Fitting a nanobody to a helical surface of an AraC-like protein

How does a binder hold on to a surface where charged, polar and greasy side chains lie side by side? Covering a nonpolar patch can be favorable, but covering a neighboring polar group strips away its water, and that cost has to be repaid. This is the problem posed by our target, an AraC-like DNA-binding protein from Erythrobacteraceae. Every structure and outcome here is a computational prediction, judged at the interface, and none is measured.

The target sequence is: MPQNEIAPVHQTGSYRAWDIAGPDRIADLAWYCRVEHGRPEAHRLLPFCEPSLVIRRRFDRKGRTQDCRLLISPAMPDGGEYAPEPGEEQIAVRLAPELMEATLGLRAAEYSETDRDLPCRLQLAFNSAVSEAAKGEACNAMRALLRGVESAAASPDADRVTHATRMMRQSSGRIPVRNLAEASGVSSRHLRREFAARFGHSPRAMTRRLRLASAMLEAEQQDRPEWARVAVGHGFSDQAHMIRECRTIMGESPRELFRLRRPLAVSFNT

The starting nanobody is: EVQLVESGGGVVQPGGSLRLSCVASRITSRLPFIAWYRQTPGNQRDWLATIFDGDITDYADSVKGRFTVSRDNAKNTVYLQMNSLRPEDTALYYCRDLLGSYWGQGTLVTVSS

Predicted structure:
Amino acid sequence: MPQNEIAPVHQTGSYRAWDIAGPDRIADLAWYCRVEHGRPEAHRLLPFCEPSLVIRRRFDRKGRTQDCRLLISPAMPDGGEYAPEPGEEQIAVRLAPELMEATLGLRAAEYSETDRDLPCRLQLAFNSAVSEAAKGEACNAMRALLRGVESAAASPDADRVTHATRMMRQSSGRIPVRNLAEASGVSSRHLRREFAARFGHSPRAMTRRLRLASAMLEAEQQDRPEWARVAVGHGFSDQAHMIRECRTIMGESPRELFRLRRPLAVSFNT
Amino acid sequence: EVQLVESGGGVVQPGGSLRLSCVASRITSRLPFIAWYRQTPGNQRDWLATIFDGDITDYADSVKGRFTVSRDNAKNTVYLQMNSLRPEDTALYYCRDLLGSYWGQGTLVTVSS
Repeated sequence: MPQNEIAPVHQTGSYRAWDIAGPDRIADLAWYCRVEHGRPEAHRLLPFCEPSLVIRRRFDRKGRTQDCRLLISPAMPDGGEYAPEPGEEQIAVRLAPELMEATLGLRAAEYSETDRDLPCRLQLAFNSAVSEAAKGEACNAMRALLRGVESAAASPDADRVTHATRMMRQSSGRIPVRNLAEASGVSSRHLRREFAARFGHSPRAMTRRLRLASAMLEAEQQDRPEWARVAVGHGFSDQAHMIRECRTIMGESPRELFRLRRPLAVSFNT
Repeated sequence: EVQLVESGGGVVQPGGSLRLSCVASRITSRLPFIAWYRQTPGNQRDWLATIFDGDITDYADSVKGRFTVSRDNAKNTVYLQMNSLRPEDTALYYCRDLLGSYWGQGTLVTVSS
């Protein structure tokens, strides 16, 4: 990634993630990870309900490319451990699931289980990105990946469910689901059916995960997070509510998750 | 939580126009998720239009092409421009911050000859 344009929102070891700025983005997060031979890494990811477009490069001990593929990788709605194999490089963007079908013809719910190859009809848009990655040119590959997403996207004829989903994600889950349905002119039952069909998740499940992820990302900008303030600022009723949600979704408290995700803890612990 | 105040209602003839305003009760940096509704006696509130971040708009079919929602960030104000008004547009009109839970008093629009 161009170092001067976007600061990472998260970084541990070789893993880097960036928010993608701008309105109406089909991709909202980019990430990069390169795991050297003999140096395994594991990274704790926050919840996300978005499939990702991933260039996976495998390289030998001399750095020569052995394999380079463009994949769609499933969401991790409960977060989890992200550990590419040693000798693997990943260059990726998370796709806005509400825009995938209208713009790329990809239904997010169909990519929920395992990595899958990108359909042949879309591969031409990404040939440059795969070529740059295969040369070991990760920054160029990321730029080309983002350009490929933009060029493959049709101008969407967005429907009311798409608008509800965009508002949900733009608000980081702070708009109550009932308000989303009402403000989109659809019933809550209709919204629930469409979310299951399109995304594989209920509206409430997505809202909860967006809210938790956004709260944790804000907290990570602080040396000593004010957890009660973070919780209320992100739509939790109080700190206890956020703790219960974090344990339900991630299996850990916010404080433990904060510790697990920090790059170096030694200089901060007293 | 921000309360919004609706204004600009009144009596107009069929075919006339009105512009409603939706103003925050306290200054905020912006109003990113605002929707307009209307209600006739004995009925539920009907959604009319939404404006959200990036000034993206959506409209109910009954008002599309006649009503326009817009925003003036400098004044923390959202507008509903209503053109080609019909007697069936007679209602109490509300704006709502989708992040909040409150309904205001509304502003009455009467379309009659």

Numbering runs sequentially along each chain, without an antibody scheme. The site consists of helical stretches and adjoining loops, from the target's Arg160 to Gly185. The nanobody meets it with Phe33 in CDR1, several residues of CDR2 and CDR3, and framework residues Trp47 and Asp61. Each trial makes replacements in the best design so far, which we call the template.

We begin with D53R in CDR2, and predicted binding is reduced. The binder's Asp53 forms a backbone hydrogen bond with the target's Gln170. Arginine loses that bond and brings a positive charge close to the target's Arg174, so repulsion is a likely cause.

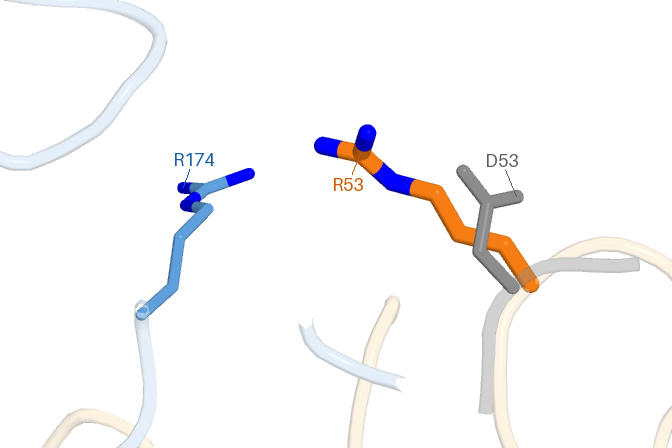
D53R near the target's Arg174, with the old side chain in gray, the new one in orange and target residues in blue. Here and below, any dashes link polar atoms that lie close in one sampled model; a bond that most other predictions lack is treated as absent in the text.

With I56M, also in CDR2, predicted binding is essentially unchanged. Ile56 only grazes the target's His163, Arg166 and Gln170. The pose shifts and the flexible methionine rests against the target's Pro23, but this brings no clear benefit, and we keep the starting template.

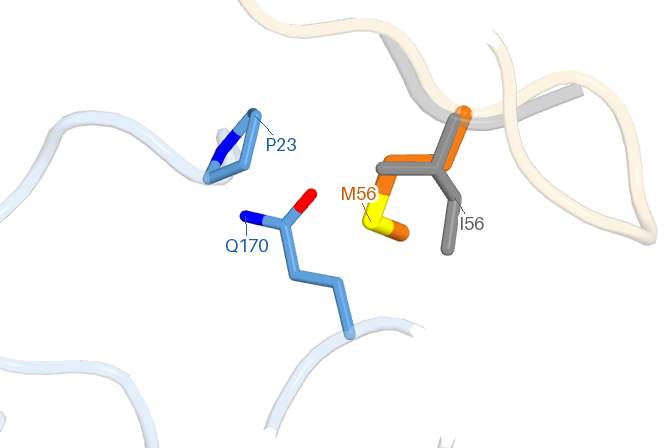
I56M with the target's Pro23 and Gln170.

The CDR2 replacement F52L leaves computed binding about where it was. Phe52 lies against the target's His163, Met167 and Gln170, while the smaller leucine keeps only Gln170. The binder repositions, and its Leu99 gains a backbone hydrogen bond to Asn179 while losing Ile175. These adjustments may offset the missing ring.

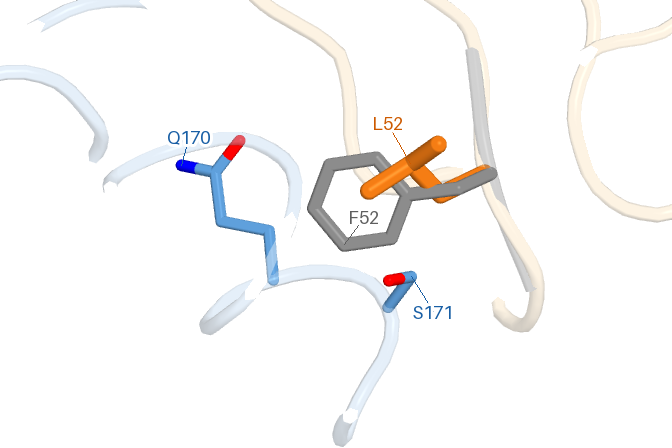
F52L with the target's Gln170 and Ser171.

Together, F33R and L98F are predicted to weaken binding greatly. In the template, Phe33 covers the target's Met167, Gln170, Ser171 and Ile175. Leu98, in CDR3, touches Ile175 and Ala183, and its backbone bonds to Asn179. The variant cannot be placed reliably, so its contacts are unknown. A charge on a largely nonpolar patch or crowding by the new ring could be responsible.

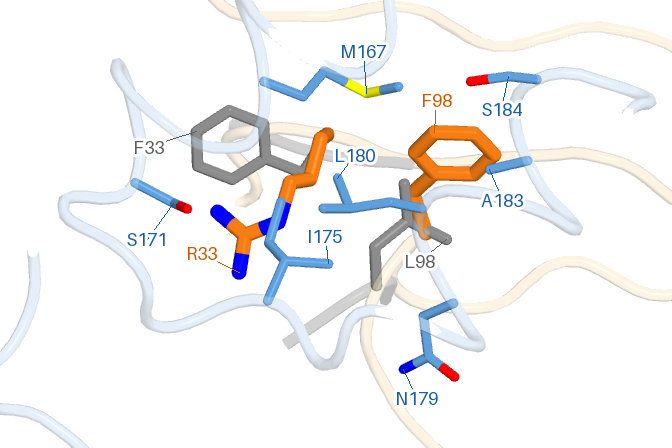
F33R and L98F laid onto the template's pose, with target residues including Met167, Ile175, Asn179 and Ala183.

Pairing F33I with Y59I makes no appreciable difference to predicted binding. Ile33 retains only the target's Ser171 and Ile175, and CDR2 position 59 loses its backbone hydrogen bond to Arg160. In the shifted pose, the binder's Arg30, Phe52 and Ile56 pick up contacts with Gly233, Ser171 and Gln170, respectively, perhaps in compensation.

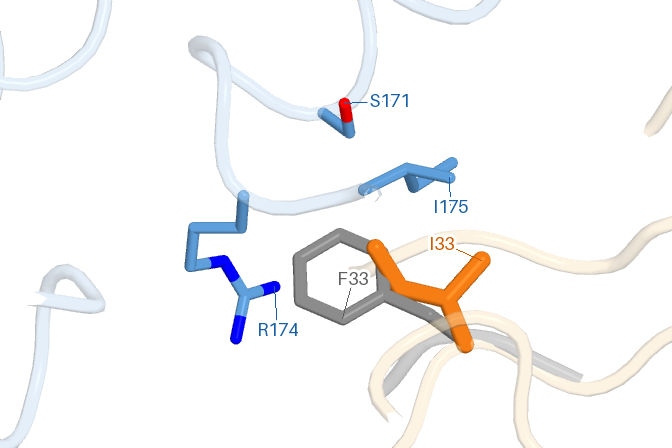
F33I with the target's Ser171, Arg174 and Ile175.

For I56L, computed binding holds steady. Leucine settles against the target's Gln170, where isoleucine only brushed the surface, and the binder's Trp103 gains a hydrogen bond to Glu182. Position 56 seems indifferent to which of these nonpolar side chains it carries. The template is still the starting design.

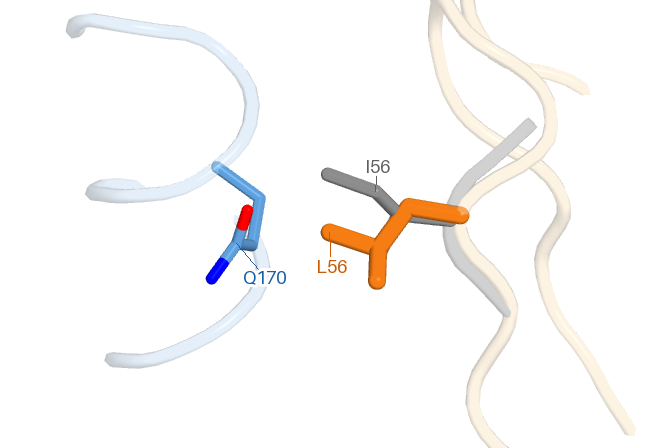
I56L beside the target's Gln170.

The design with D58F and G100Y is expected to be a stronger binder. Asp58, in CDR2, touches and hydrogen-bonds to the target's His163. Phenylalanine gives up the bond but spreads across His163, Met167, Ala183 and Ser184. In CDR3, Tyr100 loses glycine's backbone bond to Asn179 and finds no lasting contact. Elsewhere, the binder's Phe52 reaches Arg166 and Arg96 bonds to Asn179. Burial of nonpolar surface by Phe58 is a plausible explanation, though neither replacement is tested alone. Both enter the template.

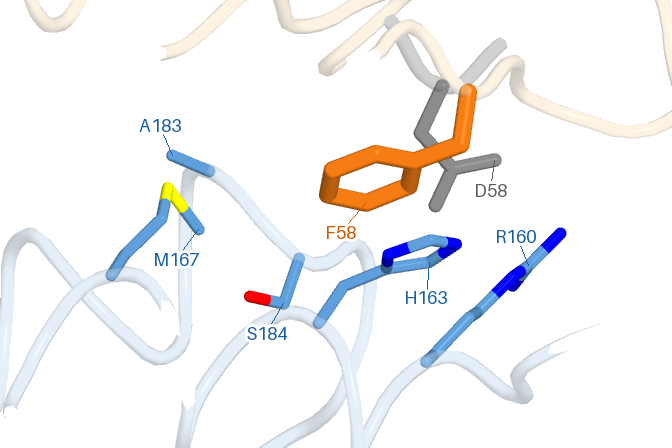
D58F with the target's Arg160, His163, Met167, Ala183 and Ser184.

When F58R and Y100S are introduced, computed binding goes down sharply. Arg58 hydrogen-bonds to the target's His163, but leaves the Met167 patch for Gln170 and the like-charged Arg166. Ser100 just brushes Asn179. The pose moves, drawing the binder's Phe33 off Met167 and Gln170 and breaking the bond from Trp47 to the Ala183 backbone. Repulsion and lost packing at 58 probably matter, although the serine may contribute.

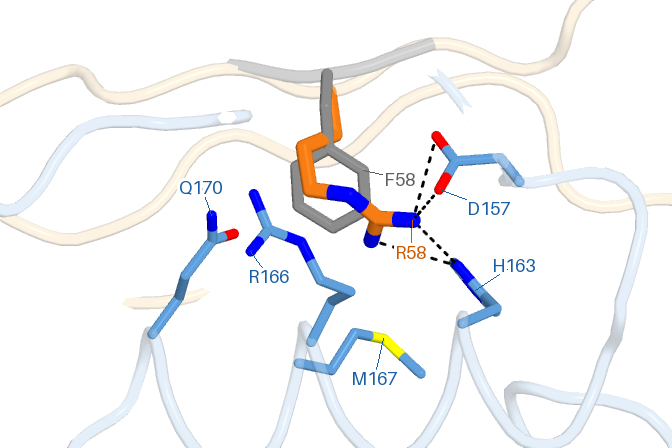
F58R with target residues including His163, Arg166, Met167 and Gln170.

We return to F52L, now on the template containing Phe58 and Tyr100, and predicted binding is reduced. Leucine keeps the target's Met167 and Gln170 but gives up His163 and Arg166. The binder's Phe33 also slips off Met167 and Gln170, and a new salt bridge from Asp53 to Arg174 apparently cannot make up the difference. A replacement that is neutral in one background can be costly in another.

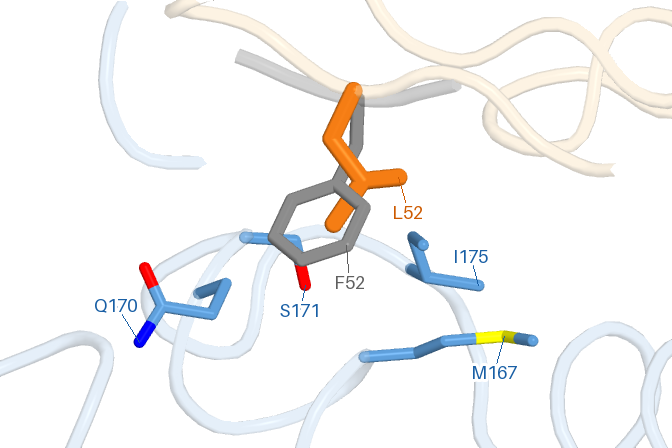
F52L with the target's Met167, Gln170, Ser171 and Ile175.

Next, T50W in CDR2 is expected to give a weaker binder. Thr50 touches the target's Met167 and hydrogen-bonds to the backbone of Ala183. Tryptophan contacts Met167 and Gln170 but loses that bond. As the pose shifts, the binder's Phe33 leaves those same residues and Trp47 loses its own bond to Ala183. The large ring seems to displace its neighbors.

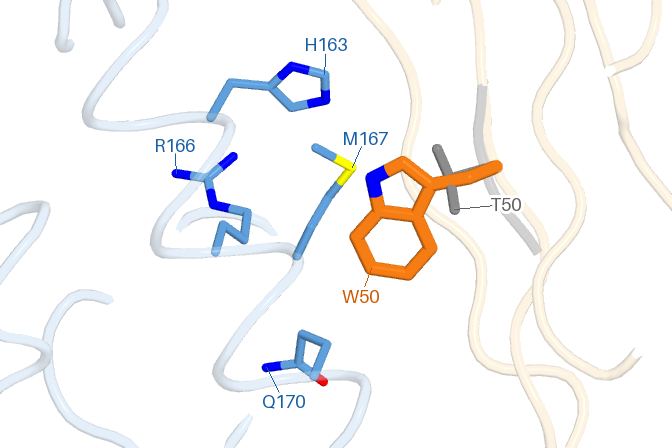
T50W with the target's His163, Arg166, Met167 and Gln170.

Combining Y59F and L99F lowers computed binding. Position 59 is only faintly in touch with the target's Arg160, with or without its hydroxyl. In CDR3, Leu99 rests on Arg174 and Ile175, whereas phenylalanine trades Ile175 for Ser171. Losing that nonpolar partner is the more visible explanation, but the two effects are not separated.

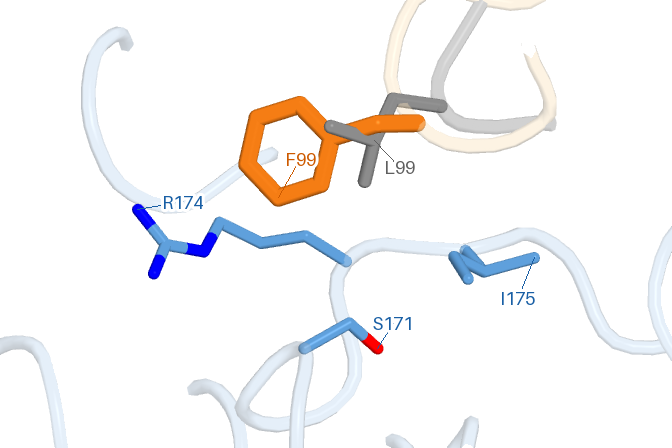
L99F with the target's Ser171, Arg174 and Ile175.

On its own, L99S is predicted to weaken binding substantially. Serine merely skims the target's Arg174, Ile175 and Pro176, and the binder's Phe58 loses contact with Ala183. This loop appears to want a side chain that is both nonpolar and shaped to reach Ile175.

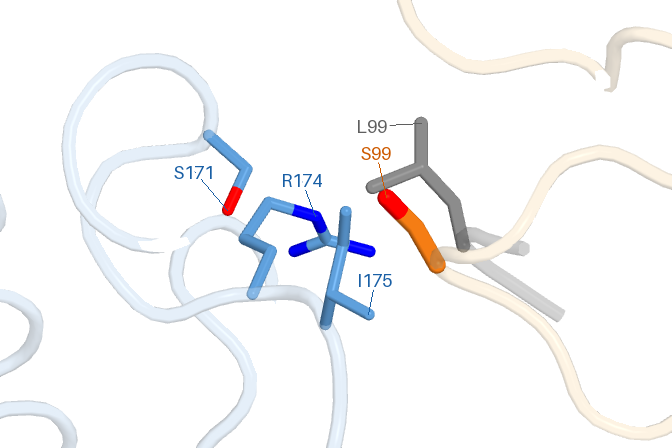
L99S with the target's Ser171, Arg174 and Ile175.

With F52Y, predicted binding is improved. Tyrosine keeps the ring's contacts with the target's His163, Arg166, Met167 and Gln170, and adds a hydrogen bond to His163. The binder's Trp47 also gains contact with Arg160. The likely advantage is a polar interaction that costs no packing, and Tyr52 joins the template.

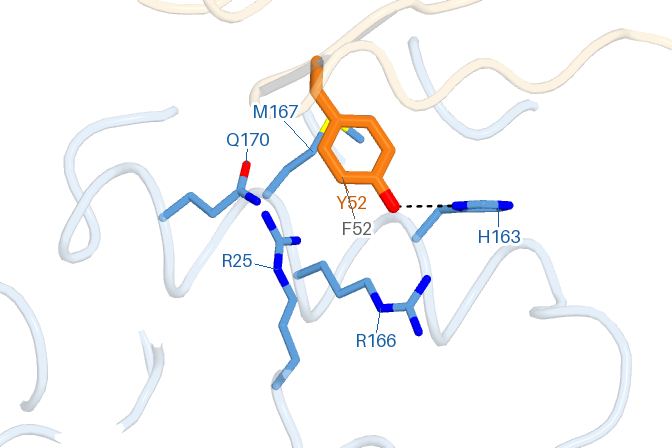
F52Y with target residues including His163, Arg166, Met167 and Gln170.

The pair F33I and Y52N is expected to make a much weaker binder. Ile33 holds only the target's Ile175, and Asn52 scarcely reaches Gln170, losing the His163 bond. The pose shifts, the binder's Asp53 loses its bond to Gln170, and Arg30 approaches the like-charged Arg174. F33I was tolerated in an earlier pairing, so the damage may come from the asparagine or from removing both rings at once.

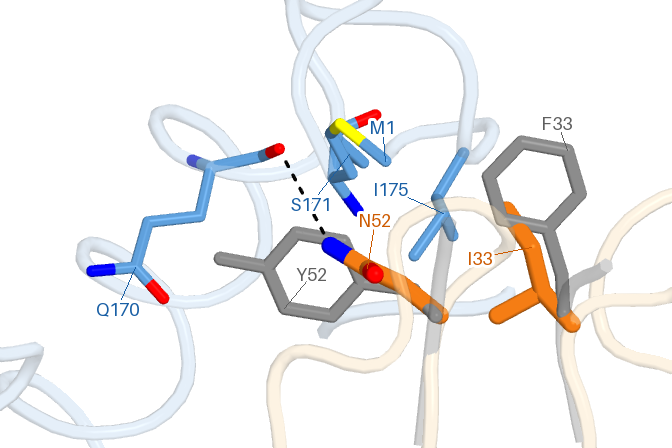
Y52N and F33I with target residues including Gln170, Ser171 and Ile175.

The best design therefore carries F52Y, D58F and G100Y. Its interface is modelled with confidence, and it is expected to bind far more strongly than the starting nanobody.

Its sequence is: EVQLVESGGGVVQPGGSLRLSCVASRITSRLPFIAWYRQTPGNQRDWLATIYDGDITFYADSVKGRFTVSRDNAKNTVYLQMNSLRPEDTALYYCRDLLYSYWGQGTLVTVSS

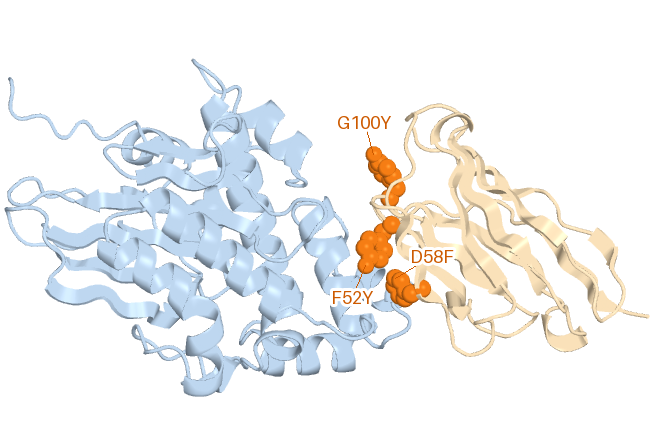
The final complex, with the target in pale blue, the binder in pale orange and the side chains that differ from the start as orange spheres.

What does this target want? The predictions favor aromatic cover around its Met167, supplied by the binder's Phe33, Tyr52 and Phe58, with the tyrosine also bonding to His163. They favor a small polar threonine at binder position 50 and leucine at 99, against the target's Arg174 and Ile175. Leu98 and Trp47 extend the packing, while Asp61 and Arg96 form salt bridges with the target's Arg160 and Glu182, though none of these is tested alone. Position 56 is tolerant, and Tyr100 has no demonstrated role.

The predictions argue against positive charge near the target's Arg166 or Arg174, against a bulky ring at binder position 50, and against shrinking 99 or stripping the rings from 33 and 52 together. On this mixed surface, they favor hydrogen bonds that leave the nonpolar packing intact.